Reading a nanobody interface on a mussel CARD protein

The surface in question is a largely helical face of a CARD domain-containing protein from Mytilus galloprovincialis, where basic and polar side chains lie among hydrophobic ones. The binder that covers it is a nanobody (VHH). All structures and outcomes here are computed: each verdict comes from a prediction, and none from a binding experiment.

Target sequence: MDRRDQKKLIRNLGRLVAETPTDPVVQYLVDKNILTSELAEDILYQNTSRNKIGQLVFTLARRGPKAFGGFVEALRFNDCEELAEALKCN

Starting binder: QVQLQESGGGLVQAGGSLRLSCVASGRLSDDDVSVWFRQAPGKERKFVAAIVGSFTWEAESVKGRFTISRDNAKNTVHLQMNSLKPEDTAVYYCHSYDVDTGKDYWGKGTQVTVSS

Computed backbone of the complex, before any changes:
Amino acid sequence: MDRRDQKKLIRNLGRLVAETPTDPVVQYLVDKNILTSELAEDILYQNTSRNKIGQLVFTLARRGPKAFGGFVEALRFNDCEELAEALKCN
Amino acid sequence: QVQLQESGGGLVQAGGSLRLSCVASGRLSDDDVSVWFRQAPGKERKFVAAIVGSFTWEAESVKGRFTISRDNAKNTVHLQMNSLKPEDTAVYYCHSYDVDTGKDYWGKGTQVTVSS
Repeated sequence: MDRRDQKKLIRNLGRLVAETPTDPVVQYLVDKNILTSELAEDILYQNTSRNKIGQLVFTLARRGPKAFGGFVEALRFNDCEELAEALKCN
Repeated sequence: QVQLQESGGGLVQAGGSLRLSCVASGRLSDDDVSVWFRQAPGKERKFVAAIVGSFTWEAESVKGRFTISRDNAKNTVHLQMNSLKPEDTAVYYCHSYDVDTGKDYWGKGTQVTVSS
């Protein structure tokens, strides 16, 4: 993931915890081959939104050049348009 | 160039506590991700806990027992380890990810041994 895009995720961690429907977003990312099933299990095993989002962001930062765009698409697919736009603009 | 040095490891009885410290030779940014990993003999290095800014998260196996914190004035990251178990026995590594450069920095590790 591009360093500029990683900063966008890091700067928005609080909002991501509050607004991200983590389970369906993670499933979308598996379906798009951005996350493996094993990585998704590690994320979804966490029992709080904070820990899920922390693991998701930490994992996505290392998943290659398509990970940020895929995450934005996952948010839009799950009706999180305002959050998706905030990530792109920041 | 950042160099990391861990301290605070040692031998402790089950149920005891230890506090690990990781001192960075360069300045840590609020945007840098600081992480503790651990590695038991013959096993893969595993995630323990992480901090960026005021945001923290931890592995399920240590939740409620370990707390990560950071003191930017001292360029130091801490791991407070409570209610220690023999399963926590490992070499603990400090890691820093500099988001501006994409570089990873690793300490040499500190041994934690928890006796039953």

Residues are numbered sequentially along each chain, without an antibody numbering scheme. Initially, the binder's CDR3 faces target Q6, R3, K7 and R62. Its CDR2 lies across target L13, V17 and the stretch from R50 to F58, while V35 in CDR1 also touches target F58. Framework residues F47 and E60 meet target Q55 and N47, respectively. Each mutant carries one binder edit and is compared with the current lead, the best design so far, beginning with the starting binder.

Mutant 1. D100Y, in CDR3, is predicted to be very harmful. The aspartate forms a salt bridge with target K7 and a backbone hydrogen bond with target R3, whereas the mutant cannot be placed reliably on the target. A bulky, neutral ring is probably a poor substitute for an acid beside these basic residues.

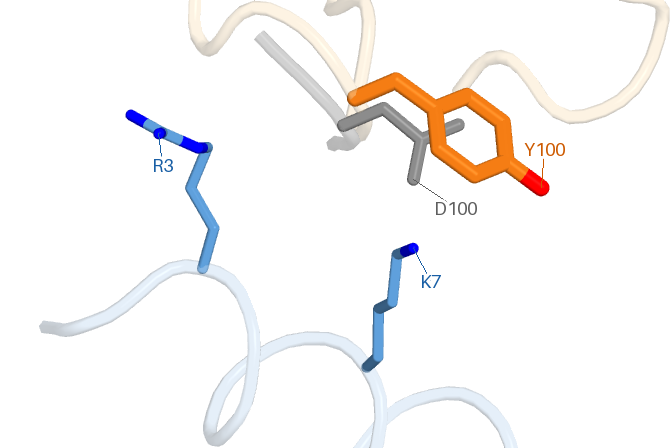
D100Y near target R3 and K7, with the mutant laid onto the earlier design's pose, the old side chain gray, the new one orange and target residues blue. Only one of the repeated predictions is pictured each time, with dashes for its possible hydrogen bonds; only those that persist from model to model count as bonds in the text.

Mutant 2. The CDR2 edit F55Y is predicted to be severely damaging. The phenylalanine rests against target L13, V17 and R50, and with tyrosine no dependable binding pose emerges. The only addition is a hydroxyl, which suggests that this largely hydrophobic patch has little room for a polar group.

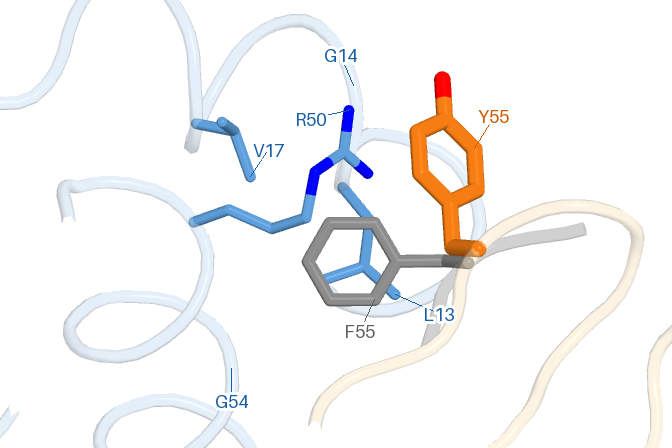
F55Y with target L13, G14, V17, R50 and G54.

Mutant 3. D104Y, in CDR3, is predicted to be harmful. The aspartate pairs with target R62 in a salt bridge that tyrosine cannot make. The mutant's position on the target is uncertain, so the lost charge is a likely cause, though new contacts cannot be examined.

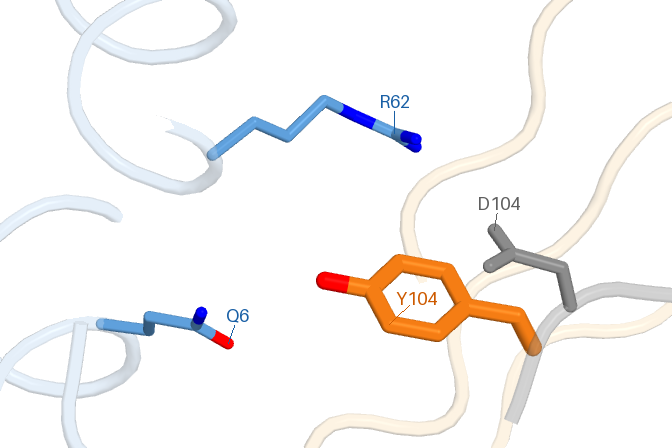
D104Y with target Q6 and R62.

Mutant 4. Y97V, also in CDR3, is predicted to be highly damaging. The tyrosine lies against target Q6 and hydrogen-bonds to it, while the valine mutant has no trustworthy pose. Valine is short and nonpolar, so it presumably supplies neither the reach nor the hydrogen bond.

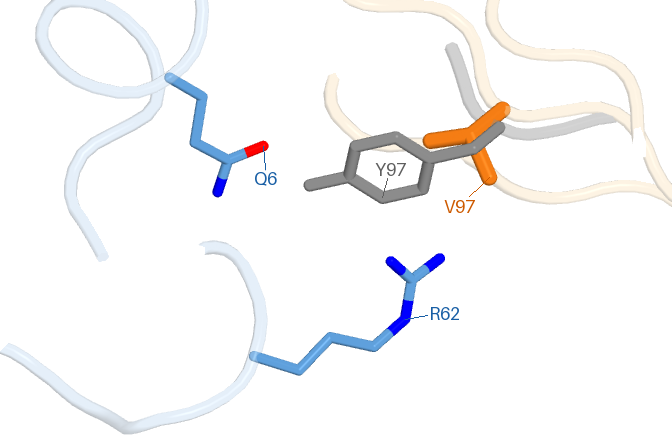
Y97V laid onto the earlier design's pose, with target Q6 and R62.

Mutant 5. In CDR2, E58T is predicted to be harmless, scarcely differing from the current lead. The glutamate only grazes target Q46 and N51, and threonine makes a backbone hydrogen bond with N51. Elsewhere, binder F47 and W57 lose their packing against target Q55, and binder Y97 its packing against target Q6. Gain and losses may cancel, and the edit is not kept.

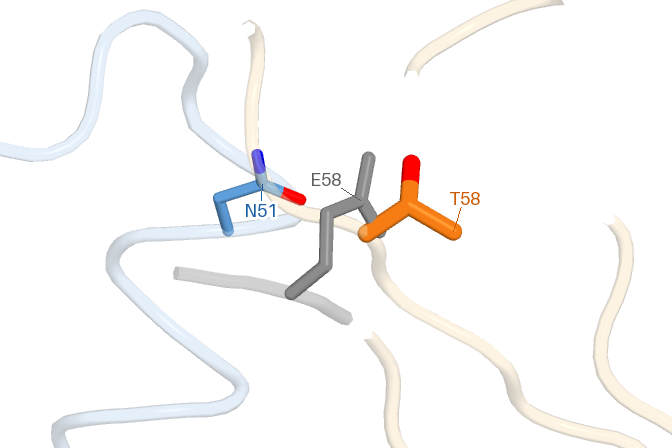
E58T beside target N51.

Mutant 6. V52F, in CDR2, is predicted to be strongly harmful. The valine makes only glancing contact with target I10 and L13, yet enlarging it leaves the complex without a reliable pose. Light contact need not mean spare room: the ring may crowd the target or disturb its own loop.

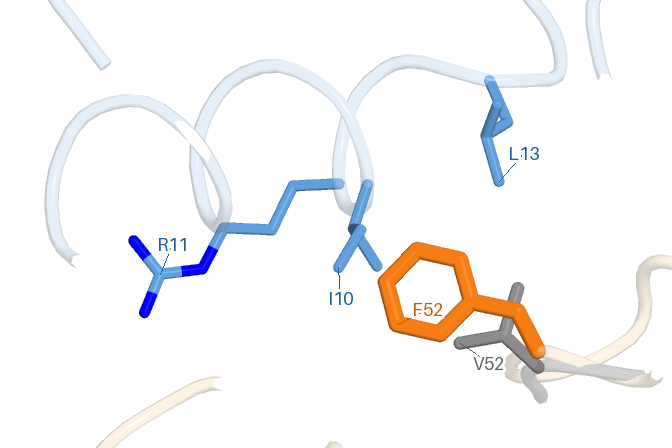
V52F laid onto the earlier design's pose, with target I10, R11 and L13.

Mutant 7. The CDR2 edit W57F is predicted to be very damaging. The tryptophan spreads over target N51, G54, Q55 and F58 and hydrogen-bonds to Q55. Phenylalanine is smaller and has no side-chain donor, and the mutant's placement is doubtful. The starting binder seems to depend on the larger ring's coverage, its hydrogen bond, or both.

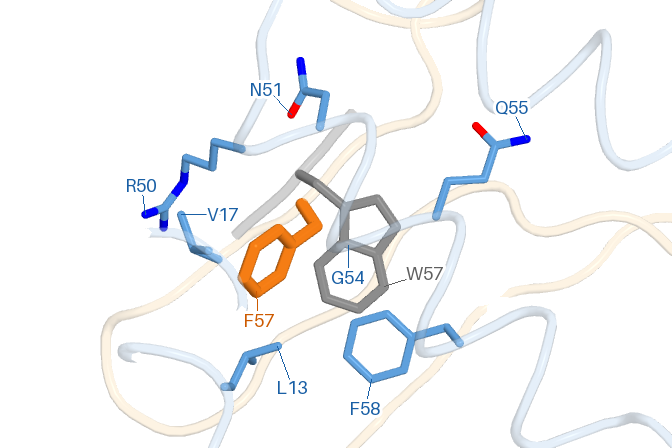
W57F with target L13, V17, R50, N51, G54, Q55 and F58.

Mutant 8. Y97N, in CDR3, is predicted to be harmful. The tyrosine's packing and hydrogen bond with target Q6 give way to an uncertain pose. Asparagine can form hydrogen bonds but, like valine, is much shorter than tyrosine. Together the two mutants suggest that this position needs reach or ring surface as well as any polarity.

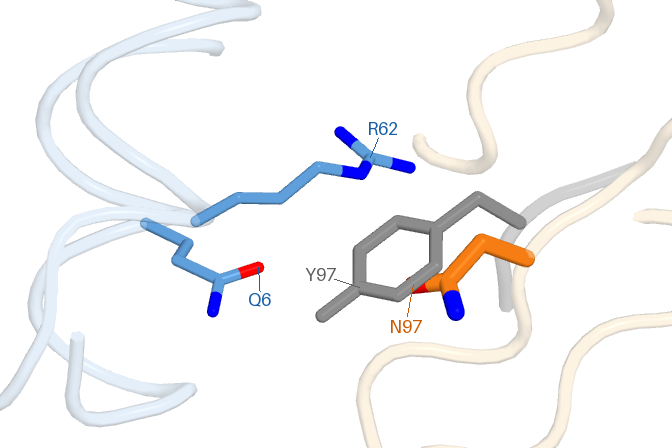
Y97N laid onto the earlier design's pose, with target Q6 and R62.

Mutant 9. D100E, in CDR3, is predicted to be tolerated, with no clear gain. Glutamate keeps the salt bridge with target K7 and the backbone hydrogen bond with target R3, and adds packing against K7. Binder D31 also gains a salt bridge with target R11. Set beside D100Y, this suggests that charge matters more than exact length. The starting binder remains the current lead.

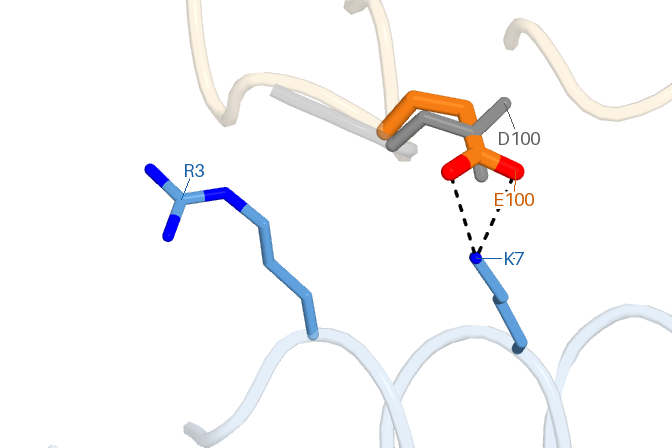
D100E with target R3 and K7.

Mutant 10. The CDR1 edit V33F is predicted to be highly advantageous. Where valine just brushes target I10, phenylalanine reaches target Q6, V57 and F58, plausibly filling underused hydrophobic space. Nearby, binder D31 gains a salt bridge with target R3, a backbone hydrogen bond with Q6 and packing against K7. Binder Y97 gives up its contacts with target Q6, and binder F47 its packing against target Q55. This mutant becomes the current lead.

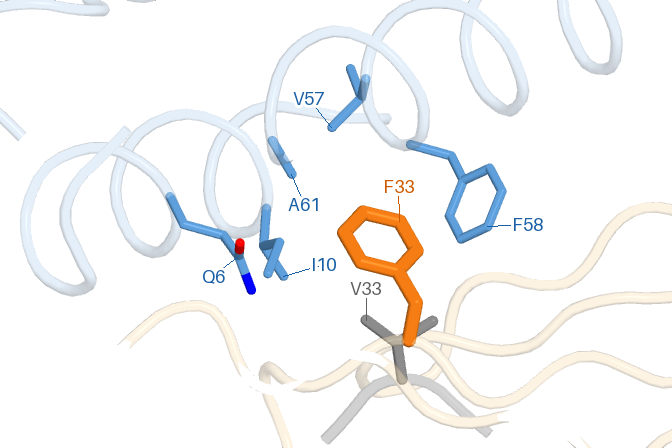
V33F with target Q6, I10, V57, F58 and A61.

Mutant 11. F55H, in CDR2, is predicted to be very harmful. Of the phenylalanine's partners, target L13, V17 and R50, histidine retains only L13. Binder D31 loses its backbone hydrogen bond with target Q6, F33 its packing against that residue, and binder W57 its packing against target F58. As with tyrosine, a more polar ring appears ill suited to this patch.

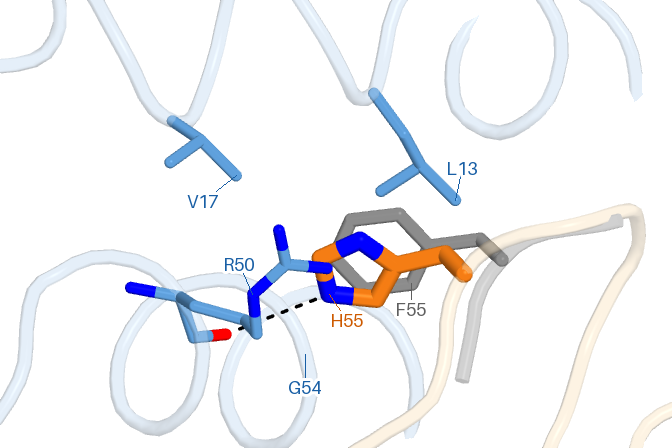
F55H with target L13, V17, R50 and G54.

Mutant 12. On the lead carrying V33F, D100E is predicted to be harmless, making no real difference. This CDR3 aspartate now lies against target R3 and forms its salt bridge there, and glutamate does the same. Either acid seems adequate, whichever basic residue is the partner. D100 stays.

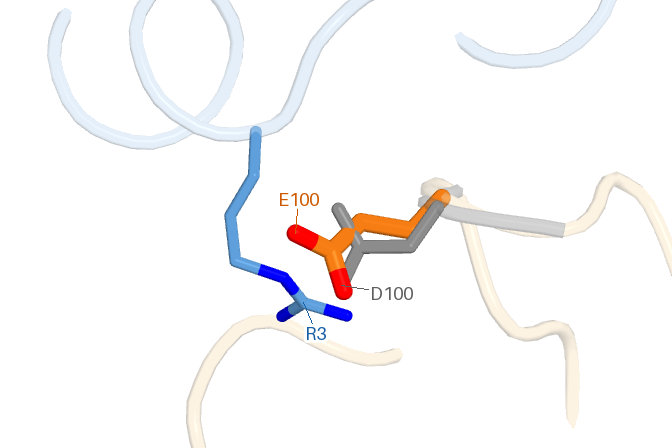
D100E beside target R3.

Mutant 13. E58Y, in CDR2, is predicted to be tolerated, leaving the design about level with the current lead. Both residues make a backbone hydrogen bond with target N51. Such a bond need not depend on the side chain, which may explain the indifference in this setting. The edit is not carried forward.

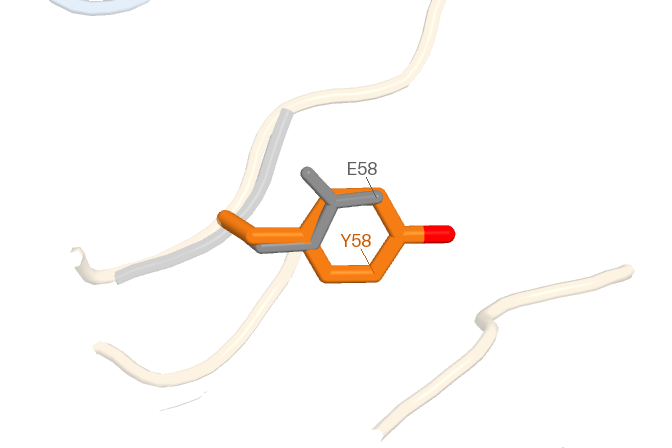
E58Y, with no target residue close enough to be drawn.

Mutant 14. The CDR3 edit D104L is predicted to be damaging. The salt bridge with target R62 dwindles to a faint touch. Binder F33 shifts from target Q6 to I10 and binder Y97 regains its hydrogen bond with Q6, while binder D31 loses its bonds with target R3 and Q6. Both leucine and tyrosine fare worse than aspartate, pointing to a need for negative charge opposite R62.

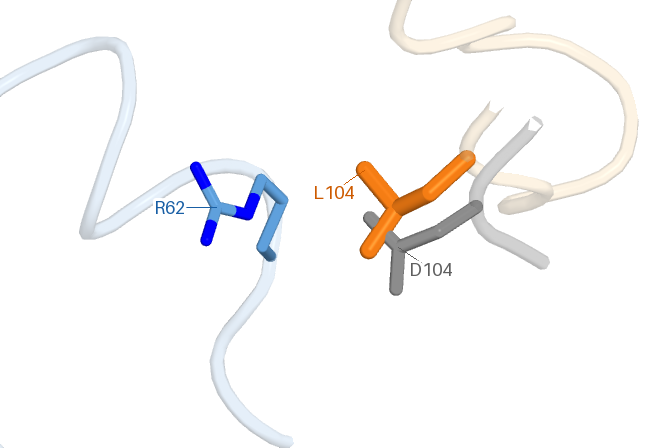
D104L beside target R62.

Mutant 15. With V33F in place, W57F in CDR2 is predicted to be helpful. In this lead the tryptophan contacts target N51, G54 and F58, and already lacks its hydrogen bond with Q55. Phenylalanine covers target N51, G54 and Q55. Binder F33 moves from target Q6 to I10, and binder D31 loses its salt bridge with target R3. The reversal from mutant 7 may arise because F33 now covers target F58, making the larger ring dispensable. The design with V33F and W57F becomes the current lead.

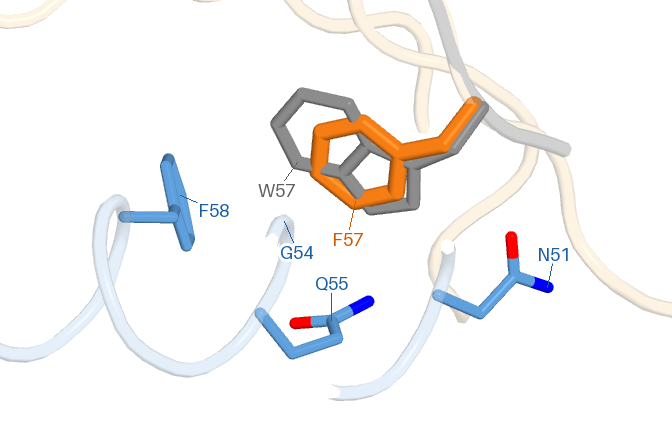
W57F with target N51, G54, Q55 and F58.

Mutant 16. On this lead, the CDR2 edit E58Y is predicted to be severely harmful. The backbone hydrogen bond with target N51 persists, so the contacts do not explain the drop. The same edit is tolerated when its binder neighbour is W57, a reminder that tolerance can change with the surrounding sequence. E58 stays.

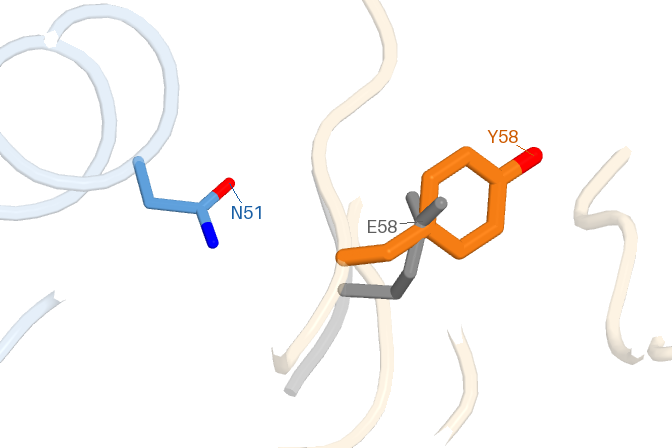
E58Y beside target N51.

Mutant 17. D31G, in CDR1, is predicted to be very damaging. The aspartate lies against target K7 and makes a backbone hydrogen bond with target Q6, whereas glycine merely skims target I10. Binder E60 gains contact with target N47, evidently without making up the loss. Glycine removes an acid from a basic surface and may also loosen the loop.

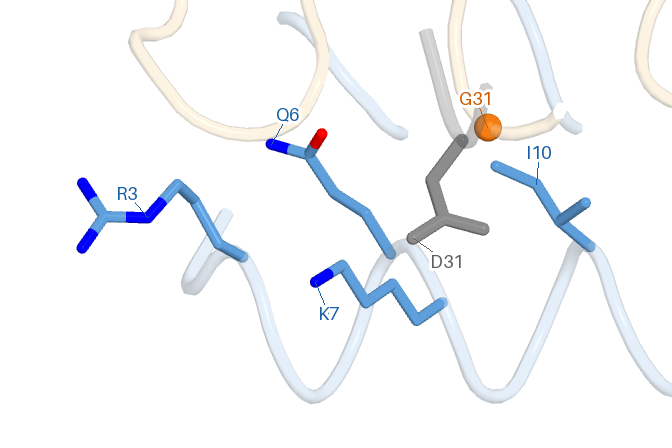
D31G with target R3, Q6, K7 and I10.

Mutant 18. G102Q, in CDR3, is predicted to be strongly harmful. Glycine has no lasting target contact, while glutamine hydrogen-bonds to the backbone of target M1, and binder E60 gains contact with target N47. However, CDR1 loses the S29 hydrogen bond and D32 salt bridge with target R3, along with the D31 backbone hydrogen bond with target Q6. The new bond at the target's terminus seems a poor trade for that network.

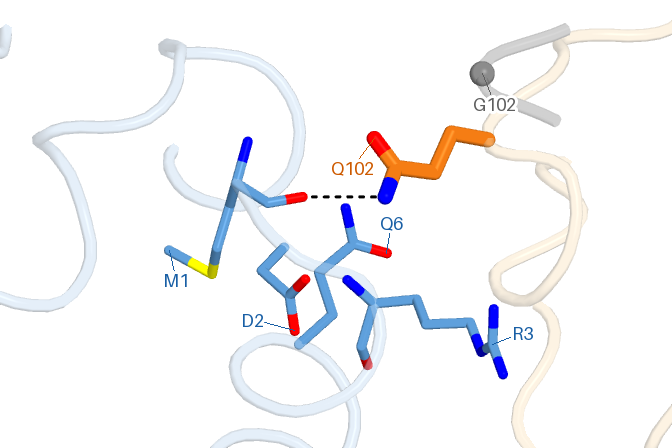
G102Q with target M1, D2, R3 and Q6, the old binder laid onto the new pose.

Mutant 19. The CDR2 edit G53R is predicted to be highly damaging. Glycine makes no persistent contact, whereas arginine leans on target I10. Binder F55, F57 and E60 add contacts with target G14, R50 and N47, respectively. Meanwhile binder S29 loses its hydrogen bond with target R3, and binder D31 lets go of target Q6 and K7. A long, positive side chain near this basic helix may shift the binder enough to pull CDR1 away.

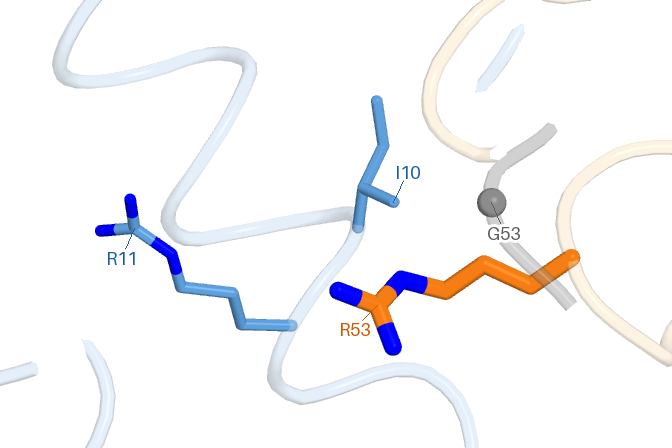
G53R with target I10 and R11.

The best design overall carries V33F and W57F. It is predicted to be far better than the starting binder, and its interface is modelled with confidence.

Final binder: QVQLQESGGGLVQAGGSLRLSCVASGRLSDDDFSVWFRQAPGKERKFVAAIVGSFTFEAESVKGRFTISRDNAKNTVHLQMNSLKPEDTAVYYCHSYDVDTGKDYWGKGTQVTVSS

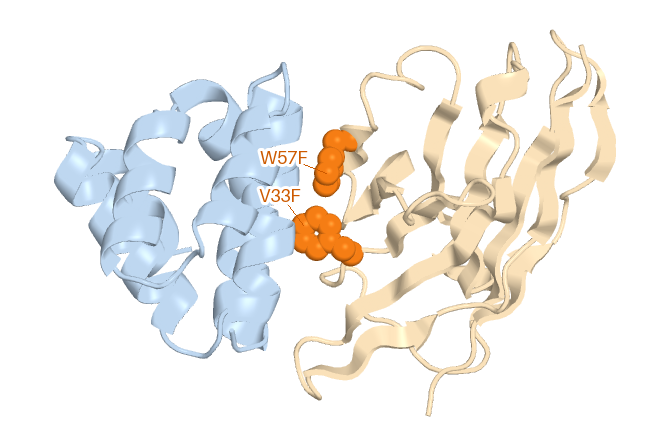
The whole final complex, with the target pale blue, the binder pale orange and the side chains that differ from the start as orange spheres.

The predictions favor a binder with hydrophobic side chains at the centre of this face. Binder F33 covers target I10, V57 and F58, supported by V35 and H95 at F58 and by a compact V52 at I10. Binder position 55 does best with phenylalanine against target L13, V17 and R50. At binder position 57, phenylalanine is favored over target N51, G54 and Q55, but only with F33 present. Beside it, binder T56 and E58 make backbone hydrogen bonds with target R50 and N51.

Around that centre, the predictions favor acids facing the target's basic residues. Binder D32, D98 and D100 pair with target R3, and position 100 accepts glutamate too. Binder D104 pairs with target R62, and binder D31 lies against target K7 while bonding to Q6 through the backbone. Binder Y97, which ends up against target A61 and R62, outperforms shorter replacements in the starting design.

The predictions argue against neutral replacements at binder positions 31, 100 and 104, polar rings at 55, a bulky ring at 52, and tyrosine at 58 next to F57. They also favor leaving binder G53 and G102 in place, since the longer side chains tried there gain contacts while weakening CDR1's modelled hold on target R3 and Q6.